# Reshaping a minibinder's interface with aspartate kinase

On the surface of a bacterial aspartate kinase, a glutamate sits in a loop between a serine and an isoleucine, placing a negative charge beside a hydroxyl group and a hydrophobic side chain. A 64-residue minibinder is modelled against this loop and the strands nearby.

The target sequence, possibly a single domain of the enzyme: MSEEKIRRKQMEDLLVSGITFDKNQVKFTIIDLPDLPGVAAKIFGMLAKIGVNVDMIIQSAAIDKKNDISFTVSKQDMKKTQVELDRTIPEFKATSASVICDEHIAKVSIIGIGMKSNPGVAAQMFEVLYKKGINIEMISTSEIKISCIVDEVDIVKAVEELHKSFGLSQKKQENLL

The starting binder: SEEEEYREELIEEIVELWRKMVDNEEFLERVERSAKRRSIHRLERIREEAIELLADKDTYFIFL

Modelled complex:
């Protein structure tokens, strides 16, 4: 099967519904966290106990038995999250871990059905953002969403360019049907 | 069967959730066809995620 025929089949199975964005997000990064069993569970367990709802989580590959964890919370949870991390992180003895908080982010997402079985959607999203010079800080996927964290100053451009790109793709798919 | 009835109910719920996002019957027929190709487990995840998306008060939506 030619590469063009495979792409056409994937486009027929994909249903992009829209774009969402959320500017009410804060990113925390824990740098050089010990890569030990239970560390992540303790941190996120404590956040859950104080009622902090964590949205996106990514963890780097361990280097020298340490890794970085980044996660996002709503802005209203920023202060209590910072306080809890400042209390909890020092309890991991023999750690050089530190915490960075970034309030100047936004989340943009592509919403649809067939996202997980269609790698072209993610590729298209990333290509649009890259070509417009928009750095992607975090990526997450689910059954109906592909989400990217970007700098807050880039959110309008990201939404506009993604809307343009996916709107044109939808028109081409409709012509083929 | 009871499983087939449950599957049909999931698909109908998903179409109605998508109707709240895109009120276009041709598009919704495509949503239904896509949902029919998914396992029950995936349909349950899709329904859950769509409900959460529509309930999120802090998210702004731009639909295609």
């Amino acid at each position: 099967m030619s590469e063009e025929k495979i792409r056409r089949k994937q486009m027929e199975d994909l249903l992009v519904s829209g774009i969402t964005f959320d500017k009410n997000q804060v990113k925390f990064t824990i740098i050089d966290l010990p890569d030990l069993p239970g560390v992540a569970a303790k941190i996120f367990g404590m956040l859950a106990k104080i009622g902090v709802n964590v949205d996106m989580i990514i963890q780097s590959a361990a280097i020298d038995k340490k890794n970085d964890i980044s996660f996002t919370v709503s802005k209203q949870d920023m202060k209590k999250t910072q306080v809890e991390l400042d209390r909890t992180i020092p309890e991991f003895k023999a750690t050089s871990a530190s915490v960075i908080c970034d309030e100047h982010i936004a989340k943009v997402s592509i919403i649809g059905i067939g996202m997980k079985s269609n790698p072209g959607v993610a590729a298209q999203m990333f290509e649009v953002l890259y070509k417009k010079g928009i750095n992607i800080e975090m990526i997450s996927t689910s059954e109906i969403k592909i989400s990217c964290i970007v700098d807050e100053v880039d959110i309008v451009k990201a939404v506009e360019e993604l809307h343009k790109s996916f709107g044109l793709s939808q028109k081409k798919q409709e012509n083929l049907l | 069967s009871e499983e087939e009835e449950y599957r049909e109910e999931l698909i109908e719920e998903i179409v109605e959730l998508w109707r709240k996002m895109v009120d276009n019957e041709e598009f919704l027929e495509r949503v239904e066809r896509s949902a029919k190709r998914r396992s029950i487990h995936r349909l349950e995840r899709i329904r859950e995620e769509a409900i959460e998306l529509l309930a999120d008060k802090d998210t702004y939506f731009i639909f295609l």

Every structure and every effect on binding described here is a computed prediction, not a measurement.

The binder's third helix lies against the loop, target S142, E143 and I144. Its first helix reaches target S17, its second covers L15, and its C-terminal strand and tail pair with the target backbone from S17 to F21. Each trial edits the current lead, the best design so far, which at first is the starting binder.

## Trial 1: R30I/R37E

Against the target, the R30I/R37E variant is predicted to perform on par with the current lead, which stays. In the second helix, binder R30 rests on target L15, whereas isoleucine meets L14. Reversing the charge at binder position 37 removes the salt bridge to target D13, suggesting that this ion pair is dispensable here.

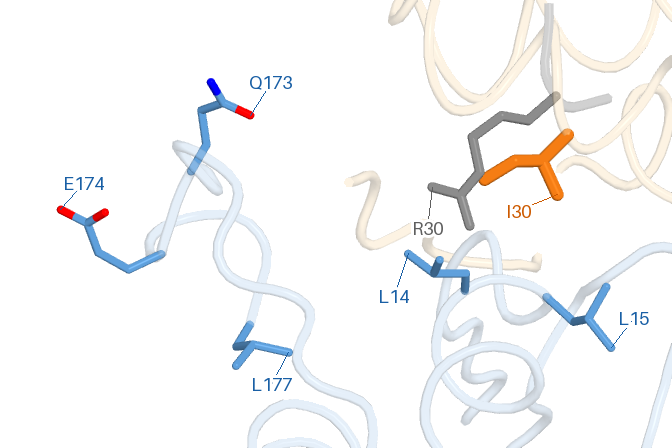
R30I near target L14 and L15, with the old side chain gray, the new one orange and target residues blue. In every panel, a dashed line is a polar contact in that particular model; only those that persist from model to model count as bonds in the text.

## Trial 2: V31I/E49R

The V31I/E49R change badly hurts predicted binding and is dropped. In the current lead, binder V31 touches target L15, while E49, in the third helix, hydrogen-bonds to target S142 and the backbone of E143 and I144. The variant cannot be placed reliably, so its contacts are unknown. A carboxylate accepts hydrogen bonds from backbone amides and an arginine side chain cannot, which may contribute, though V31I could too.

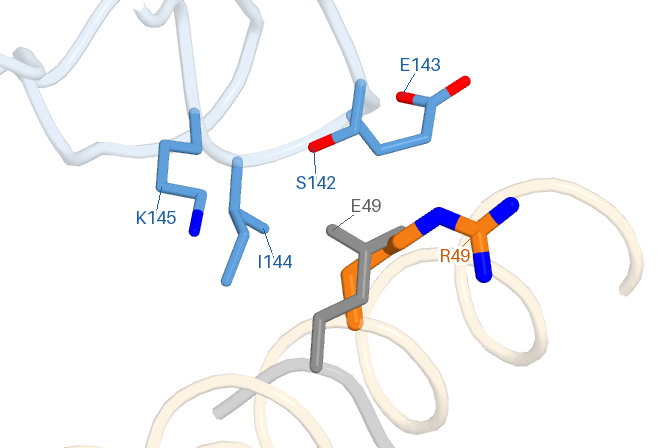
E49R beside target S142, E143, I144 and K145.

## Trial 3: R30H/L64F

Variant R30H/L64F gives about the same predicted affinity, and the current lead stands. Binder H30 keeps the contact with target L15. At the binder's C-terminus, phenylalanine trades leucine's contacts with target V16, G18, H163 and F166 for G167 and L168. The backbone hydrogen bond to target S17 persists, perhaps explaining why the side chain can shift at no evident cost.

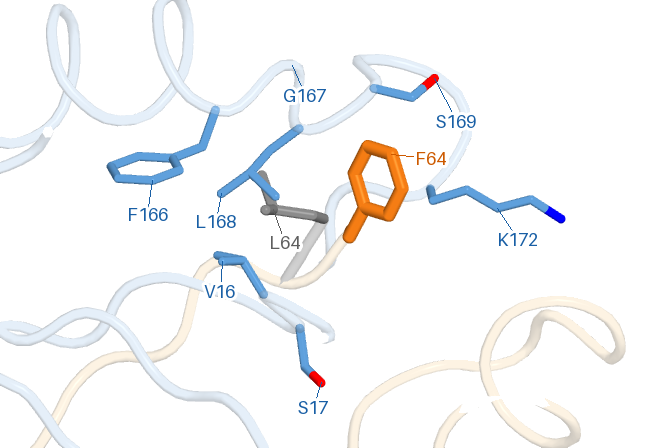
L64F among target V16, S17, F166, G167 and L168.

## Trial 4: W18V/F27I

The W18V/F27I variant is expected to perform far worse than the current lead and is discarded. Binder W18, in the first helix, normally hydrogen-bonds to target S17 and lies against G112, I113 and I144, while binder F27 covers target L15 and S17. No trustworthy arrangement emerges for the variant. Replacing both rings with smaller, branched side chains plausibly leaves this region underfilled.

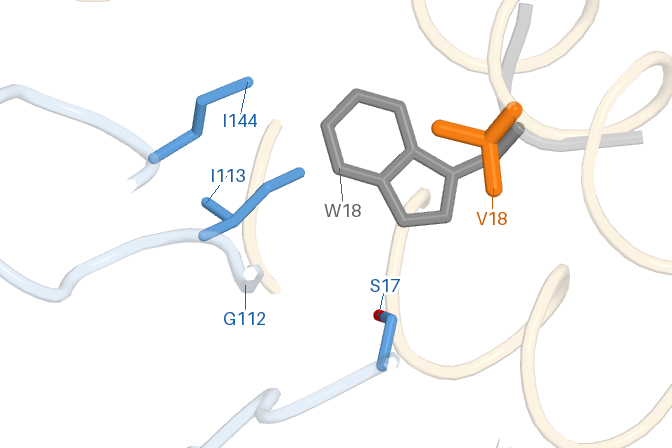
W18V with target S17, G112, I113 and I144.

## Trial 5: R45Q/E49F

The R45Q/E49F change sharply weakens modelled binding and is not kept. Both third-helix residues originally touch target E143, and after editing the binder's placement is uncertain. Phenylalanine can make none of glutamate's side-chain hydrogen bonds to the target loop. That is a likely cause, although the effect of R45Q cannot be separated from it.

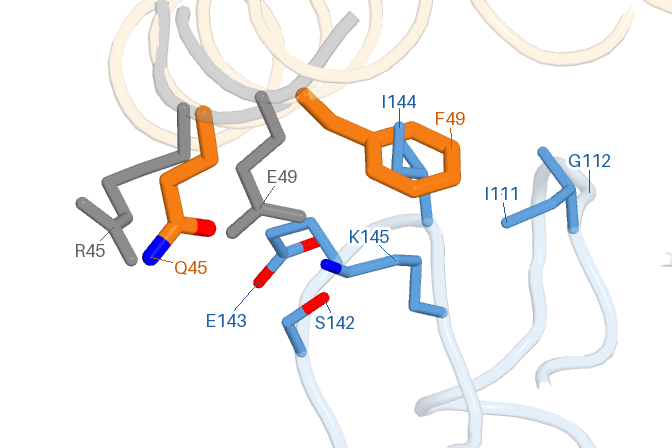
E49F and R45Q, laid onto the earlier design's pose, near target S142, E143 and I144.

## Trial 6: W18F/R38F

Variant W18F/R38F reaches parity in predicted affinity, leaving the current lead in place. Binder F18 loses tryptophan's hydrogen bond but still lies against target S17 and G112. Binder F38, in a loop where arginine only grazed the target, settles on target I113. A smaller ring may suffice at position 18, or the new contact may offset a loss.

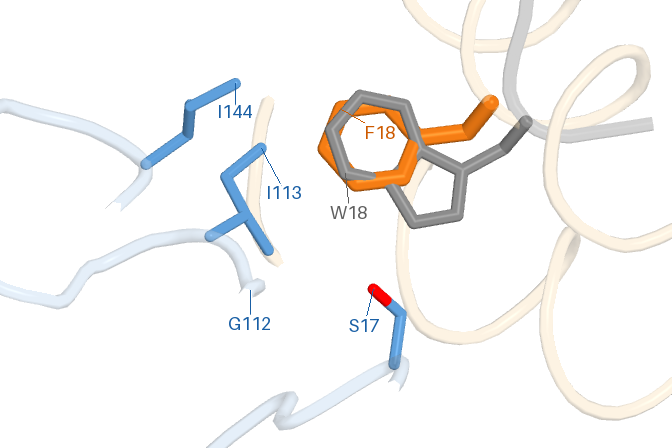
W18F next to target S17, G112, I113 and I144.

## Trial 7: L53F/L64I

Against the target, L53F/L64I is computed to match the current lead and is not adopted. Binder F53, in the third helix, keeps target I111 and adds T20. Binder I64 holds the backbone bond to target S17 and touches G18, I19 and F166. Meanwhile binder D58, T59 and I62 lose some packing, so gains and losses may cancel.

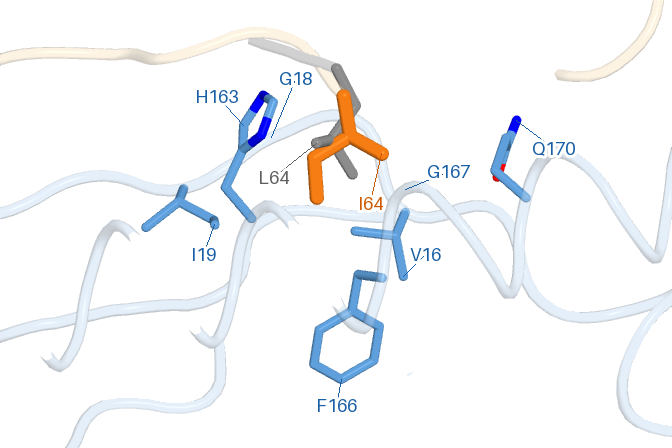
L64I amid target G18, I19, H163 and F166.

## Trial 8: E49S/F63Y

The E49S/F63Y change hurts predicted binding and is set aside. Binder S49 still touches target I144 but makes none of the hydrogen bonds to the loop, probably because serine is too short. Binder Y63 gains a backbone hydrogen bond with target H163, and binder R45 a salt bridge with target E143, yet these apparently do not compensate.

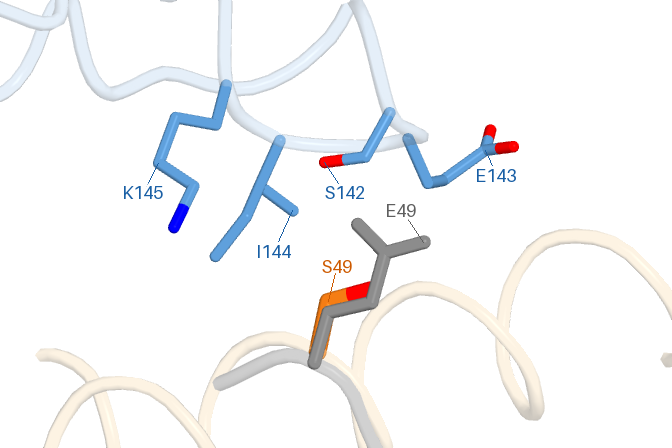
E49S facing target S142, E143, I144 and K145.

## Trial 9: R37K/E49S

Variant R37K/E49S brings a loss of predicted affinity, so the current lead remains. Binder K37 preserves the salt bridge to target D13, while S49 again keeps only its contact with target I144. Serine has now fared worse with two different companion edits, this one conservative, which points to the missing glutamate hydrogen bonds as the cause.

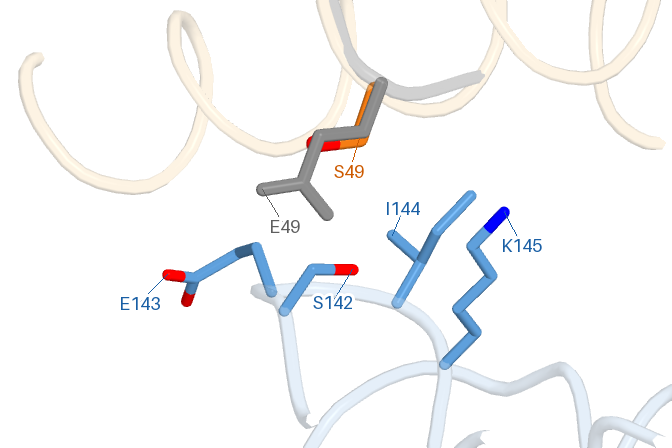
E49S alongside target residues S142 to K145.

## Trial 10: V22Q/Y60M

The V22Q/Y60M variant is predicted to do about as well as the current lead, without replacing it. Binder loop position 22 only brushes target S17 with either side chain. In the binder's strand, methionine keeps both tyrosine's backbone hydrogen bond and its packing with target F21, so an aromatic ring seems unnecessary there.

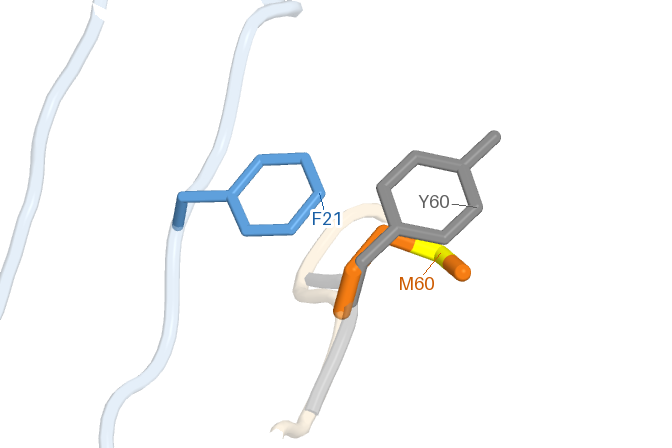
Y60M against target F21.

## Trial 11: R42M/L53I

The R42M/L53I change weakens computed binding and is rejected. In the third helix, binder M42 still touches target E143 but, being uncharged, loses the salt bridge. Binder I53 retains target I111 and adds I144. The lost charge pairing is a reasonable suspect, though beta-branched isoleucine also tends to suit a helix less well than leucine.

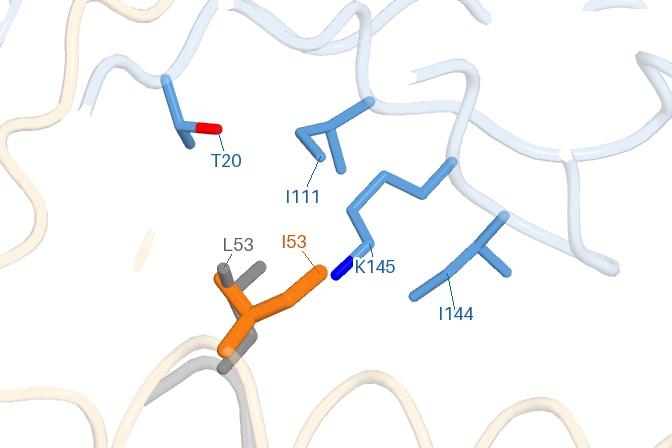
L53I near target T20, I111, I144 and K145.

## Trial 12: F27H/L64V

Variant F27H/L64V yields a gain in predicted affinity and becomes the current lead. In the second helix, binder H27 gives up phenylalanine's contact with target L15 but stays against S17 and now hydrogen-bonds to it. Binder V64 keeps the backbone bond to that serine and rests on it and target L168, shedding leucine's other contacts. A polar ring plausibly suits the serine better than a hydrocarbon ring does, but either edit could supply the gain.

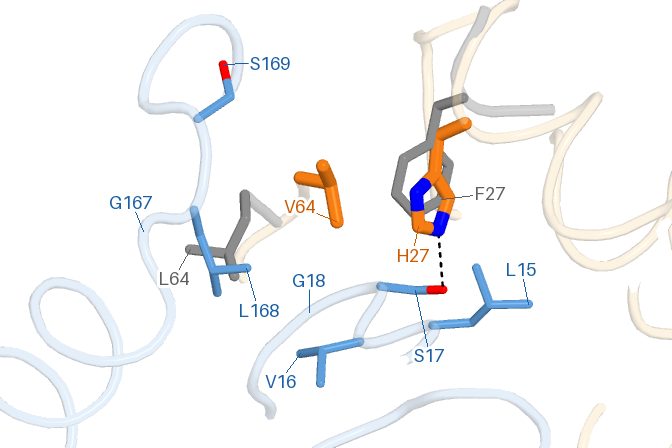
F27H and L64V around target L15, S17 and L168.

## Trial 13: R42F/E49R

Against the target, R42F/E49R is expected to perform worse than the current lead and is dropped. Binder F42 loses the salt bridge to target E143 and hardly reaches the surface. Binder R49 forms its own salt bridge with E143 but lacks glutamate's hydrogen bonds to target S142 and the loop backbone. An opposite charge at position 49 apparently cannot replace what the two original residues provide.

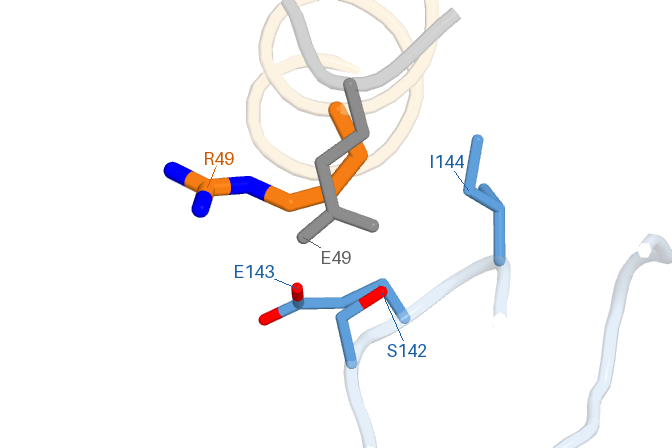
E49R with target S142, E143 and I144.

## Trial 14: S34N/I62F

The S34N/I62F change is neutral for predicted binding and is not carried forward. Binder S34, in the second helix, scarcely meets the target, whereas asparagine hydrogen-bonds to the backbone of target D13 and touches I113. Binder F62 keeps the strand pairing with target I19 and packs against I19, V159, H163 and K172. The contacts do not explain why these additions bring no benefit.

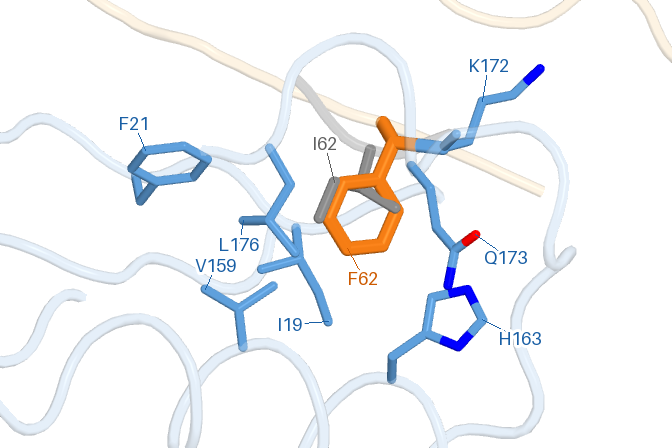
I62F among target I19, V159, H163 and K172.

## Trial 15: S34I/Y60N

Variant S34I/Y60N raises predicted affinity and takes over as the current lead. Where serine made little contact, binder I34 nestles against target D13, L14, L15 and I113, a largely hydrophobic patch. Binder N60 retains the strand pairing and packing with target F21 and adds a hydrogen bond to its backbone. Elsewhere, binder R42 gains a hydrogen bond to target S117. Better burial and added polar bonding may both help, but neither edit is tested alone.

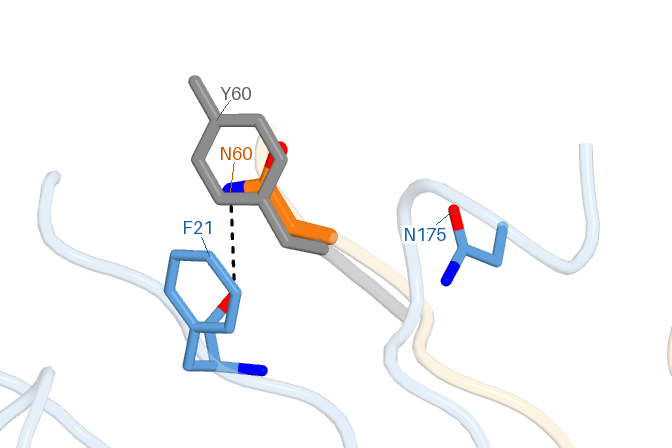
Y60N near target F21 and N175.

## Trial 16: T59V/F61H

The T59V/F61H variant is modelled as level with the current lead, which is retained. Binder positions 59, just before the strand, and 61, within it, touch target T20 both before and after. One becomes less polar and the other more so, suggesting that this contact makes few chemical demands.

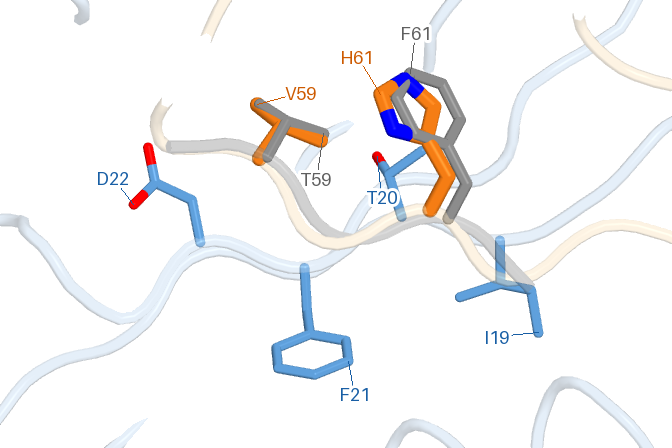
T59V and F61H along target I19, T20, F21 and D22.

## Trial 17: I34F/I62F

The I34F/I62F change leaves predicted binding about the same and is not kept. Binder F34 holds target L15 and I113 but exchanges D13 and L14 for G114 and S117, while binder R37 and R38 lose their bonds to D13. Binder F62 keeps its backbone pairing and extends to target V159, Q173 and L176. The larger rings seem to redistribute contacts without improving the fit.

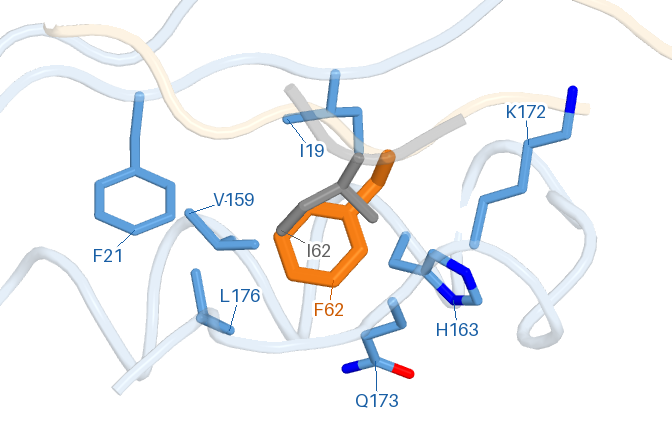
I62F beside target I19, F21, V159, Q173 and L176.

## The final design

The best design overall is the lead from trial 15. It carries F27H/S34I/Y60N/L64V and is predicted to bind far better than the starting binder, with a confidently modelled interface.

Its sequence: SEEEEYREELIEEIVELWRKMVDNEEHLERVERIAKRRSIHRLERIREEAIELLADKDTNFIFV

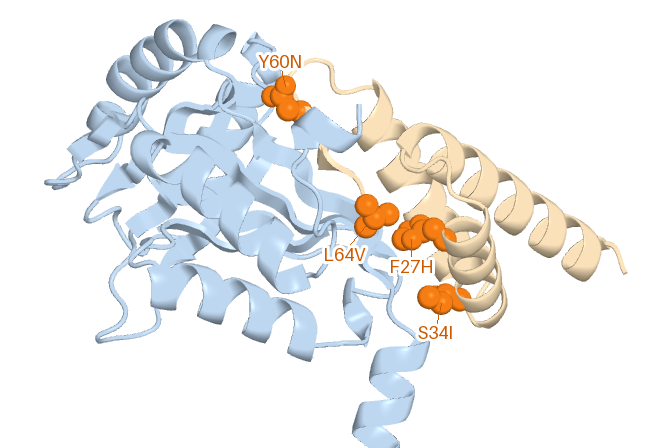
The whole final complex, with the target pale blue, the binder pale orange and side chains that differ from the start as orange spheres.

## What this target wants from a binder

At the target's S142 to I144 loop, the predictions favor glutamate at binder position 49, apparently for its reach and its ability to accept hydrogen bonds, despite the nearby negative charge of target E143. Binder R42 pairs with that charge, while I46 and L53 provide hydrophobic packing against target I144.

Around target S17, they favor an aromatic residue at binder position 18 and, together with V64, a hydrogen-bonding histidine at 27. The patch formed by target L14, L15 and I113 appears to suit a hydrophobic residue at binder position 34, where isoleucine is favored in combination with N60.

Along the target strand, binder positions 60, 62 and 64 pair through their backbones with target F21, I19 and S17, and they tolerate several side chains. Variants with extra bulk at 62 or 64 show no predicted advantage.

The predictions argue against replacing binder E49, since every variant with serine, arginine or phenylalanine there fares worse. They also disfavor removing the rings at 18 and 27 together, and variants that exchange R42 for a hydrophobic residue. Because the edits come in pairs, each preference for an individual position remains an inference.